Mutations in a nanobody designed against a PqqA binding protein

The target was a PqqA binding protein from Pseudomonadaceae.

Target sequence: MSGLTGTPDMTTLTSHHVPMIRRGFRLQFEPAQGCHVLLYPEGMIKLNDSAGEILQQVDGKRSVAEIIDNLHQRFPDVPGIDEDILAFIEVAHAQFWIELR

Starting nanobody, numbered sequentially along the chain: QVQLQESGGGLVQAGGSLRLSCAASGFSVGFNSMGWYRQAPGKEREFVAWIYFTGGTNYADSVKGRFTISRDNAKNTVYLQMNSLKPEDTAVYYCARTKSYISDGDYYWGQGTQVTVSS

Modelled complex:
Amino acid sequence: MSGLTGTPDMTTLTSHHVPMIRRGFRLQFEPAQGCHVLLYPEGMIKLNDSAGEILQQVDGKRSVAEIIDNLHQRFPDVPGIDEDILAFIEVAHAQFWIELR
Amino acid sequence: QVQLQESGGGLVQAGGSLRLSCAASGFSVGFNSMGWYRQAPGKEREFVAWIYFTGGTNYADSVKGRFTISRDNAKNTVYLQMNSLKPEDTAVYYCARTKSYISDGDYYWGQGTQVTVSS
């Protein structure tokens, strides 16, 4: 997926990391699907609702802490949202959809 | 770990009501789309109701107007209020959440709760 070979990044995710969508993927809303997708040369990945919301915040500039703050403001009645966001970012990193800086 | 625990099933006469609960752990019900499926003996599991994390809902045609899905984010619980029950509603009811962040993937399932509607 990343186009690079090598050992997976074993760095522990922290709130100071700045995630960025990897080269080769493009986030897009697909009206025909009613959801966000990650487009890549050989196809697309249909995202569930929460994955789409989180990836819209991922711009290579916002830290994980800033992403959490923004989503907490948008969903103020969800007390455990930070744990959901962190869990997604770990999965997205393991799937090579994003990189962590 | 993700865990879903249904409760509230039982035996009820036709025309009666039941409220099912799905207590969730390992994630926030308010930031995950969730729902209910049911399975009658010898039949495939079928969609009943869905609540999107944004608050929108969707229902199978067979239950519209009779069933209401809702949630309580503070209790981390999703509910299915079932009114005007019919014998055809007899089934094991399962709470569900998508297993992956891909919208067409597998689901996490609860253990199920039996609903039996007598005529």

All structures and binding effects described here were predicted by computation, and none was measured.

The first mutant carried Phe31Leu in the binder's CDR1, and in predicted binding it was a large step backward from the starting design, which served as the template. Phe31 had rested against Ser50, Ile54, Phe75, Ile81 and Asp84 of the target. The mutant could not be placed reliably, but leucine was probably a poor substitute for a broad ring on this partly hydrophobic patch.

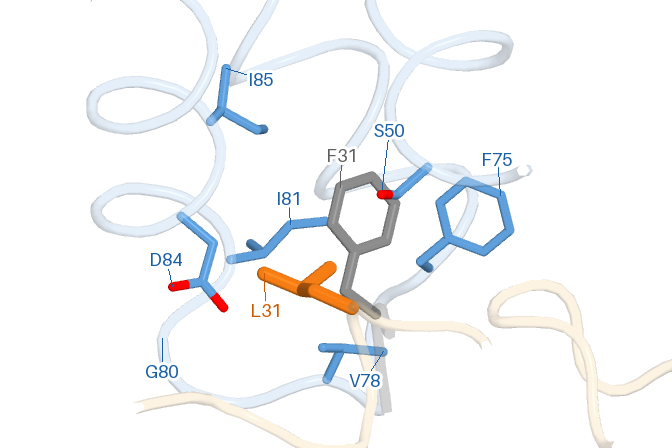
Phe31Leu, with the old side chain in gray, the new one in orange, and target residues including Phe75 and Ile81 in blue. Throughout, dashed lines are the polar contacts of just the one model drawn; the text follows the consensus of the predictions, so the two can differ.

Gly30Met in CDR1 with Ile102Gln in CDR3 destabilized the modelled complex. Gly30 had only grazed target Val78, while Ile102 had lain against target Ile45 and Trp97. No dependable structure emerged. Either added bulk at position 30 or a polar amide beside hydrophobic partners could have been responsible.

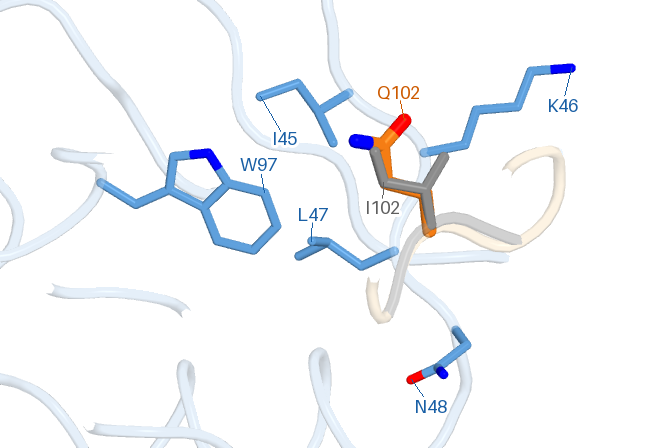
Ile102Gln near target Ile45 and Trp97.

The Phe31Val mutant was predicted to be a far weaker binder than the template. Its position on the target was uncertain. Valine is short and branches close to the backbone, so it presumably could not span target Ile54, Phe75 and Ile81 as the ring had.

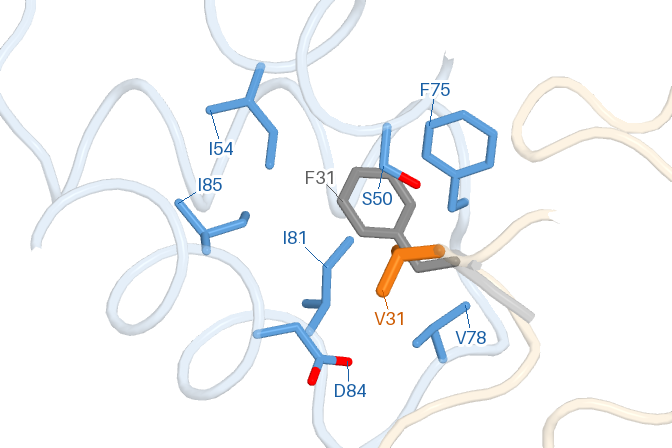
Phe31Val among target Ile54, Phe75 and Ile81.

The sequence containing Tyr101Ile in CDR3 was computed to bind more loosely. Tyr101 had formed a backbone-to-backbone hydrogen bond with target Asn48 and packed against that residue, Ala51, Phe88 and Val91. The mutant gave no trustworthy pose, although losing an aromatic ring from this largely nonpolar surface was a plausible cost.

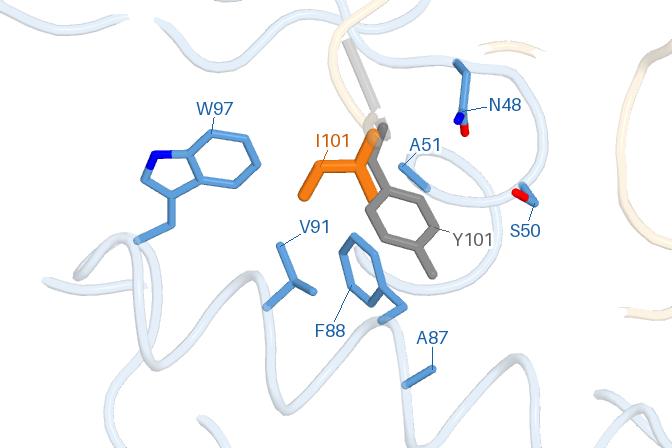
Tyr101Ile beside target Asn48, Ala51, Phe88 and Val91.

In predicted binding, Ser100Thr in CDR3 was neither a gain nor a loss. Both residues hydrogen-bonded to target Asn48 through their backbone, which may explain why an extra methyl group mattered so little. The template kept its serine.

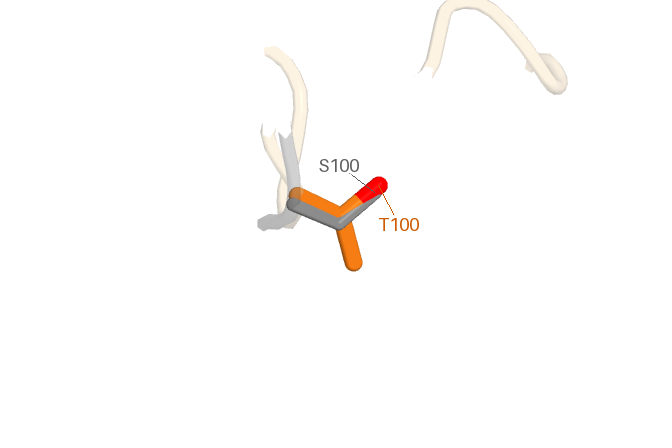
Ser100Thr, with no target residue near enough to be drawn.

Ser28Asp in CDR1 was predicted to destabilize the complex. Ser28 had hydrogen-bonded to target Asp84 through both backbone and side chain. The new contacts could not be established, but replacing a hydroxyl donor with a carboxylate probably removed a bond and set two negative charges side by side.

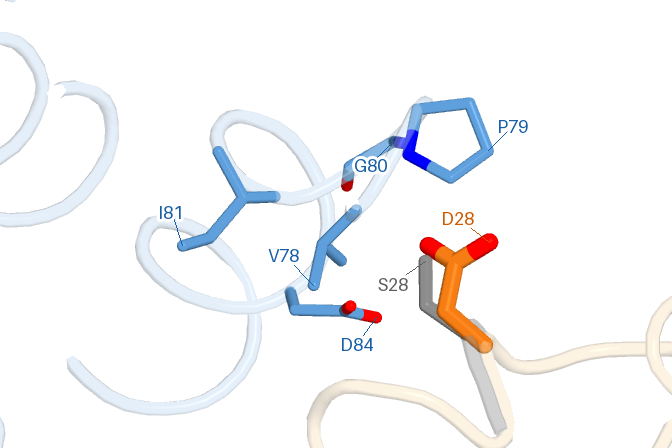
Ser28Asp near target Gly80, Ile81 and Asp84.

The Thr98Asp mutant, altered in CDR3, was a stronger predicted binder than the template. Thr98 had hydrogen-bonded to target Asn48, whereas Asp98 simply lay against it, so the contacts did not explain the gain. This mutant became the template, and Asp98 was carried forward.

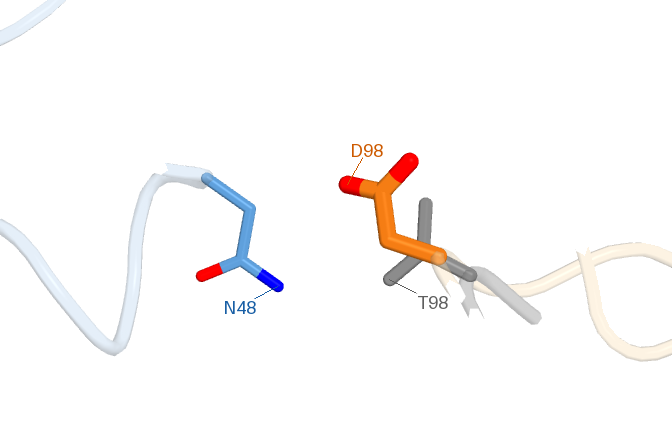
Thr98Asp next to target Asn48.

The sequence containing Ser28Glu and Tyr101Met was modelled as binding much more loosely than the new template, and it had no reliable placement. One mutation put an acid where serine had bonded to target Asp84, and the other removed the ring that had met target Ala51, Phe88 and Val91. Their shares of the loss could not be separated.

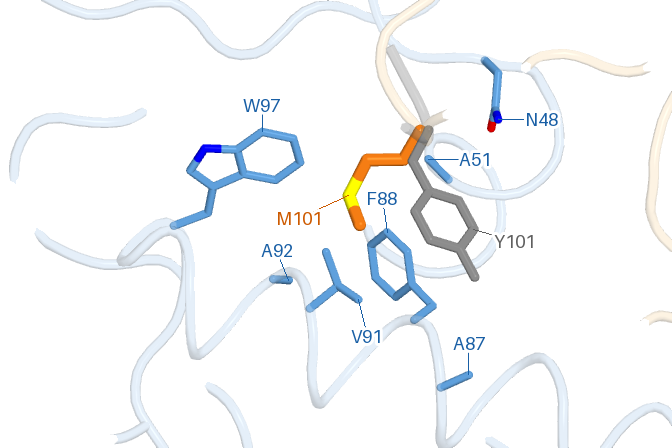
Tyr101Met among target Ala51, Phe88, Val91 and Trp97.

Gly30Asn with Ser100Gly was a large step backward in computed binding. In the template, Gly30 only brushed target Val78 and Ser100 only brushed target Trp97. Such light contacts did not account for the result, and the mutant's pose was unresolved. Because glycine allows unusual backbone angles, removing it from one loop and adding it to another may have disturbed their shapes.

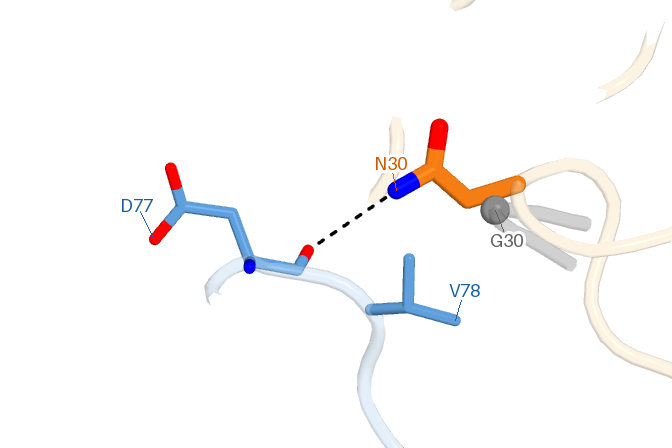
Gly30Asn beside target Asp77 and Val78.

Tyr101Ile, now on the template carrying Asp98, again destabilized the predicted complex. Ile101 kept the backbone bond to target Asn48 and touched Phe88, Val91 and Trp97, but lacked tyrosine's packing against Asn48 and Ala51. Elsewhere, binder Ser28 gained a hydrogen bond to the backbone of target Gly80, while binder Phe53 and Asp98 lost their packing against target Ser50 and Asn48, respectively. Hydrophobic character alone seemed insufficient without the ring's shape.

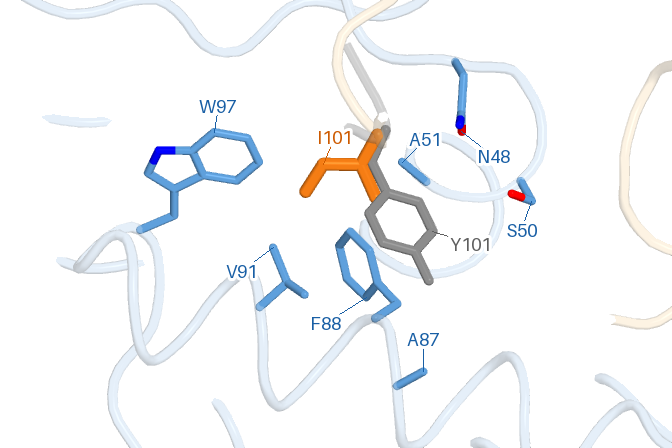
Tyr101Ile with target Asn48, Ala51, Phe88, Val91 and Trp97.

The mutant combining Tyr101Met and Ile102Tyr was a weaker predicted binder than the template. Met101 held the backbone bond to target Asn48 and reached Phe88, Val91 and Trp97, but did not pack against Asn48 or Ala51. Tyr102 met target Ile45 and Trp97 as isoleucine had, and binder Ser103 lost its packing against target Lys46. The pattern at position 101 resembled that of isoleucine, though the bulkier residue at 102 may also have contributed.

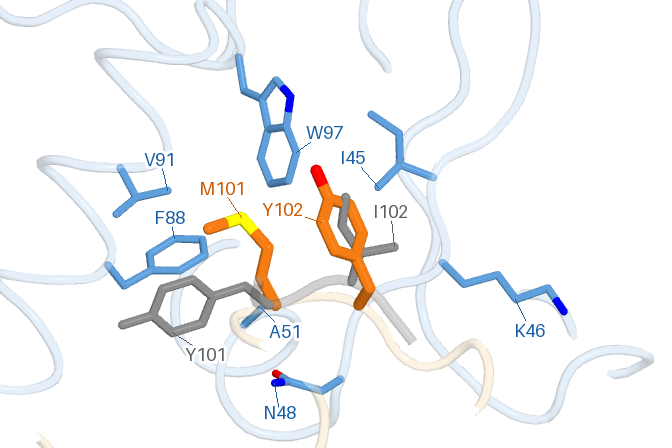
Tyr101Met and Ile102Tyr near target Ile45, Phe88, Val91 and Trp97.

The sequence containing Phe31Leu and Tyr101Phe was expected to bind far more loosely, and no convincing arrangement of the complex was found. Phe31Leu alone had already been very costly, probably through poorer coverage of target Ile54, Phe75 and Ile81. The pair therefore said little about whether binder Tyr101 needed its hydroxyl.

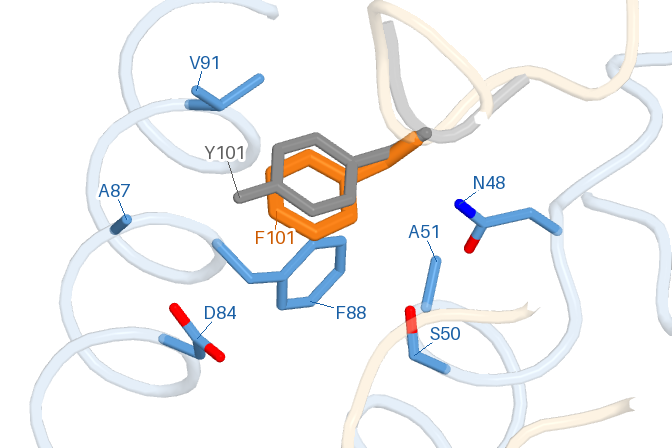
Tyr101Phe beside target Ala51, Phe88 and Val91.

In predicted binding, Phe27Leu with Ser33Ala, both in CDR1, was a step backward. Phe27 had skimmed target Asp84, whereas Leu27 made no lasting contact, and Ala33 could not keep serine's hydrogen bond to target Asp49. Binder Ser28 also lost its backbone bond to target Asp84, and binder Phe31 and Asp98 drew away from target Phe75 and Asn48. New contacts from binder Phe53 to target Asp49 and Ile81, and from binder Thr54 to target Glu53, apparently did not compensate. Neither mutation was tested alone.

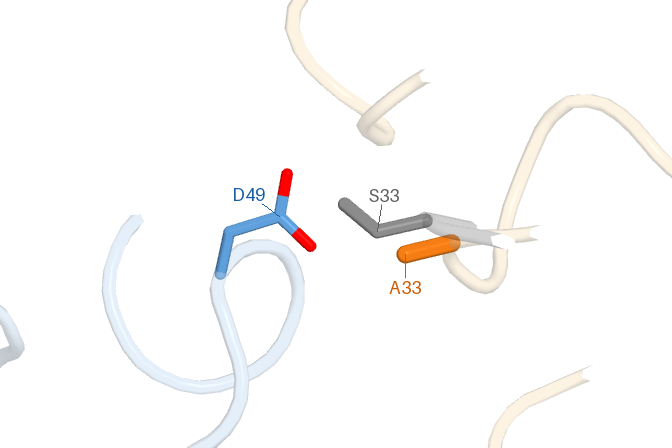
Ser33Ala next to target Asp49.

Gly30Asp greatly destabilized the computed complex and left its geometry uncertain. Glycine had made only glancing contact with target Val78, so its value probably lay in its small size or backbone freedom. That reading also fitted the double mutants with methionine or asparagine here. Repulsion from nearby target Asp77 may have added to the cost of aspartate.

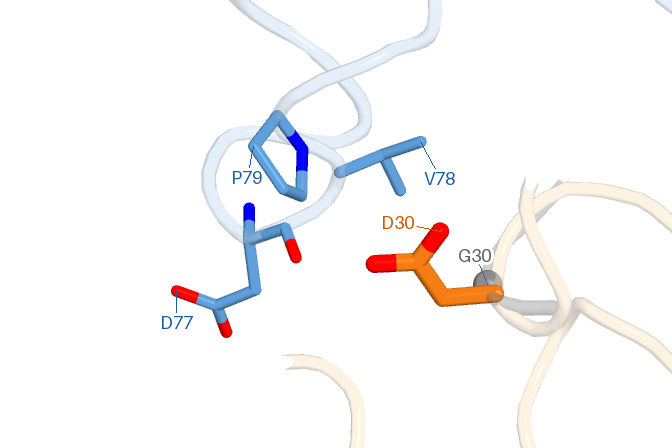
Gly30Asp near target Asp77, Val78 and Pro79.

The Phe31Met mutant was modelled as a weaker binder than the template. Met31 still touched target Ile54, Ile81 and Asp84, but lost Phe75 and exchanged packing against Ser50 for a backbone hydrogen bond. Binder Phe53, Thr54 and Asn73 gained contacts with target Asp49, Glu53 and Asp77, respectively. A long, flexible side chain seemed to replace part of the ring's coverage, consistent with a milder loss than those of leucine and valine.

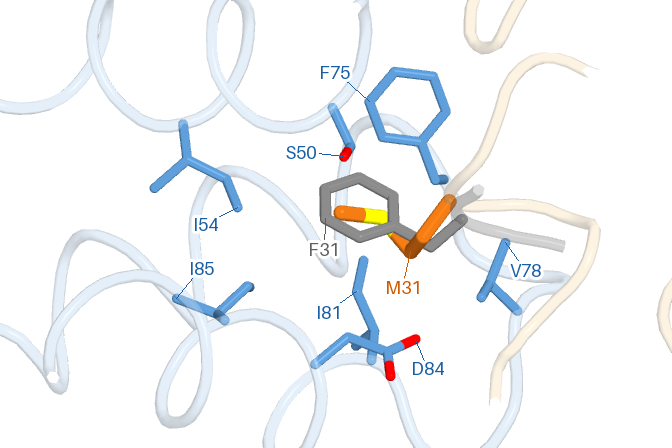
Phe31Met among target Ser50, Ile54, Phe75 and Ile81.

The sequence containing Thr54Arg in CDR2 and Ile102Val in CDR3 was predicted to bind more tightly. Arg54 kept threonine's contact with target Phe75 and added a salt bridge to Glu53, despite approaching the positive charge of target Arg74. Val102 preserved the packing against target Ile45 and Trp97. Binder Phe31 gained contact with target Glu53, while binder Asp98 lost its packing against target Asn48. The salt bridge was a plausible source of the gain, but neither mutation was isolated. Both entered the template.

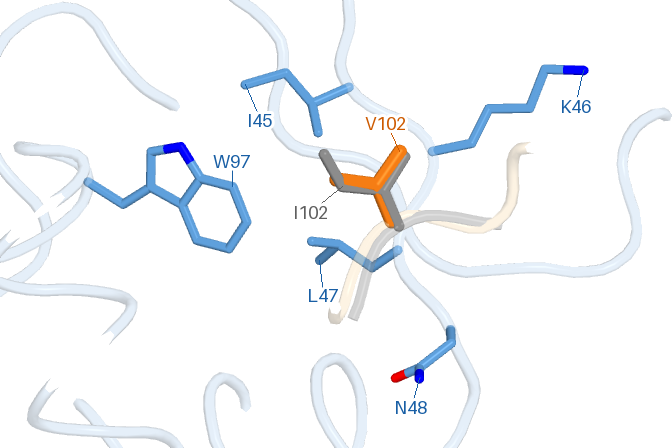
Ile102Val beside target Ile45 and Trp97.

In computed binding, Tyr101Glu was a step backward from this template. Glu101 retained the backbone bond to target Asn48 and the contacts with Phe88, Val91 and Trp97, but missed Ala51, and binder Phe31 lost contact with target Glu53. Like isoleucine and methionine, glutamate appeared to cover the site incompletely, and its charge probably suited the nonpolar surroundings poorly.

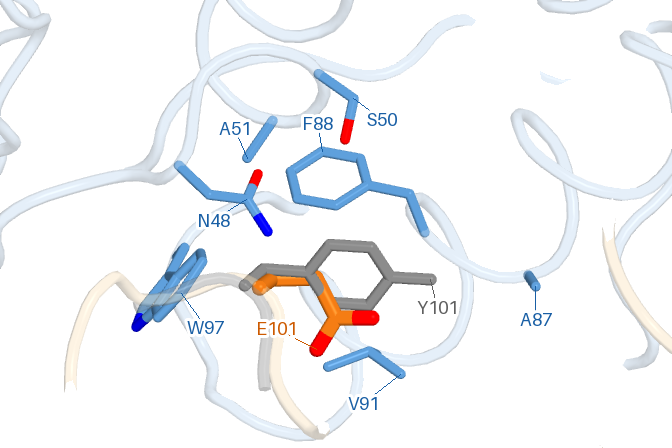
Tyr101Glu among target Ala51, Phe88, Val91 and Trp97.

Phe53Leu in CDR2 greatly stabilized the predicted complex. Leucine touched the same target residues as phenylalanine: Asp49, Ser50, Glu53 and Phe75. Binder Asn73 and Asp98 gained packing against target Asp77 and Asn48, while binder Asn32 lost a hydrogen bond to target Asp84. These shifts did not clearly explain so large a gain, though the smaller side chain may have fitted this mostly polar surface with less strain. Leu53 was kept.

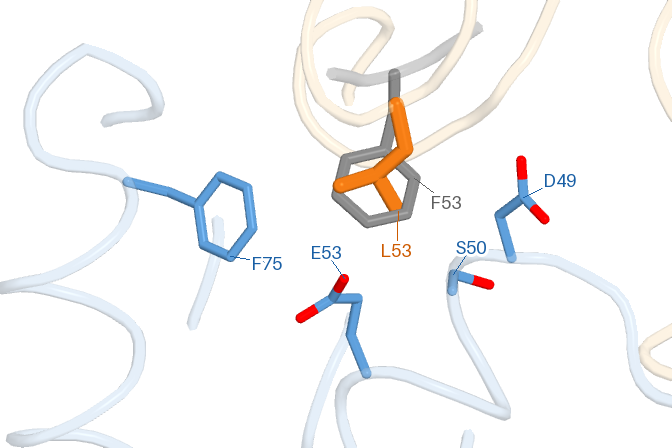
Phe53Leu against target Asp49, Ser50, Glu53 and Phe75.

The best design overall thus carried Phe53Leu, Thr54Arg, Thr98Asp and Ile102Val. It was predicted to bind far better than the starting nanobody, and its interface was modelled with confidence.

Final sequence: QVQLQESGGGLVQAGGSLRLSCAASGFSVGFNSMGWYRQAPGKEREFVAWIYLRGGTNYADSVKGRFTISRDNAKNTVYLQMNSLKPEDTAVYYCARDKSYVSDGDYYWGQGTQVTVSS

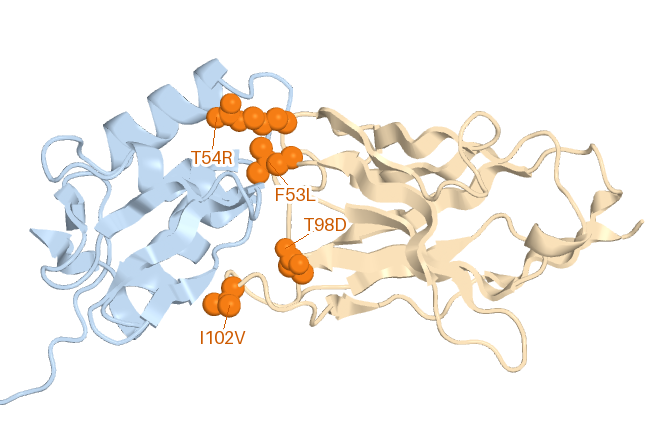
The whole final complex, with the target in pale blue, the binder in pale orange, and side chains that differ from the start as orange spheres.

Taken together, the predictions favored aromatic anchors at binder positions 31 and 101: phenylalanine against target Ile54, Phe75 and Ile81, and tyrosine against target Ala51, Phe88, Val91 and Trp97. At position 53 they strongly preferred leucine to phenylalanine, and at 98 they preferred aspartate to threonine beside target Asn48. Arginine at 54, facing target Glu53, and valine at 102, against target Ile45 and Trp97, were favored as a pair.

Hydrogen bonds completed the favored interface. Binder Ser28 bonded to target Asp84, binder Ser33 to target Asp49, and framework Asn73 to the backbone of target Asp77, while the CDR3 backbone at positions 100, 101 and 103 engaged target Asn48 and Lys46. Position 100 accepted serine or threonine. The predictions argued against acids at position 28, against giving up the glycine at 30, and against nonaromatic replacements at 31 or 101, even hydrophobic ones.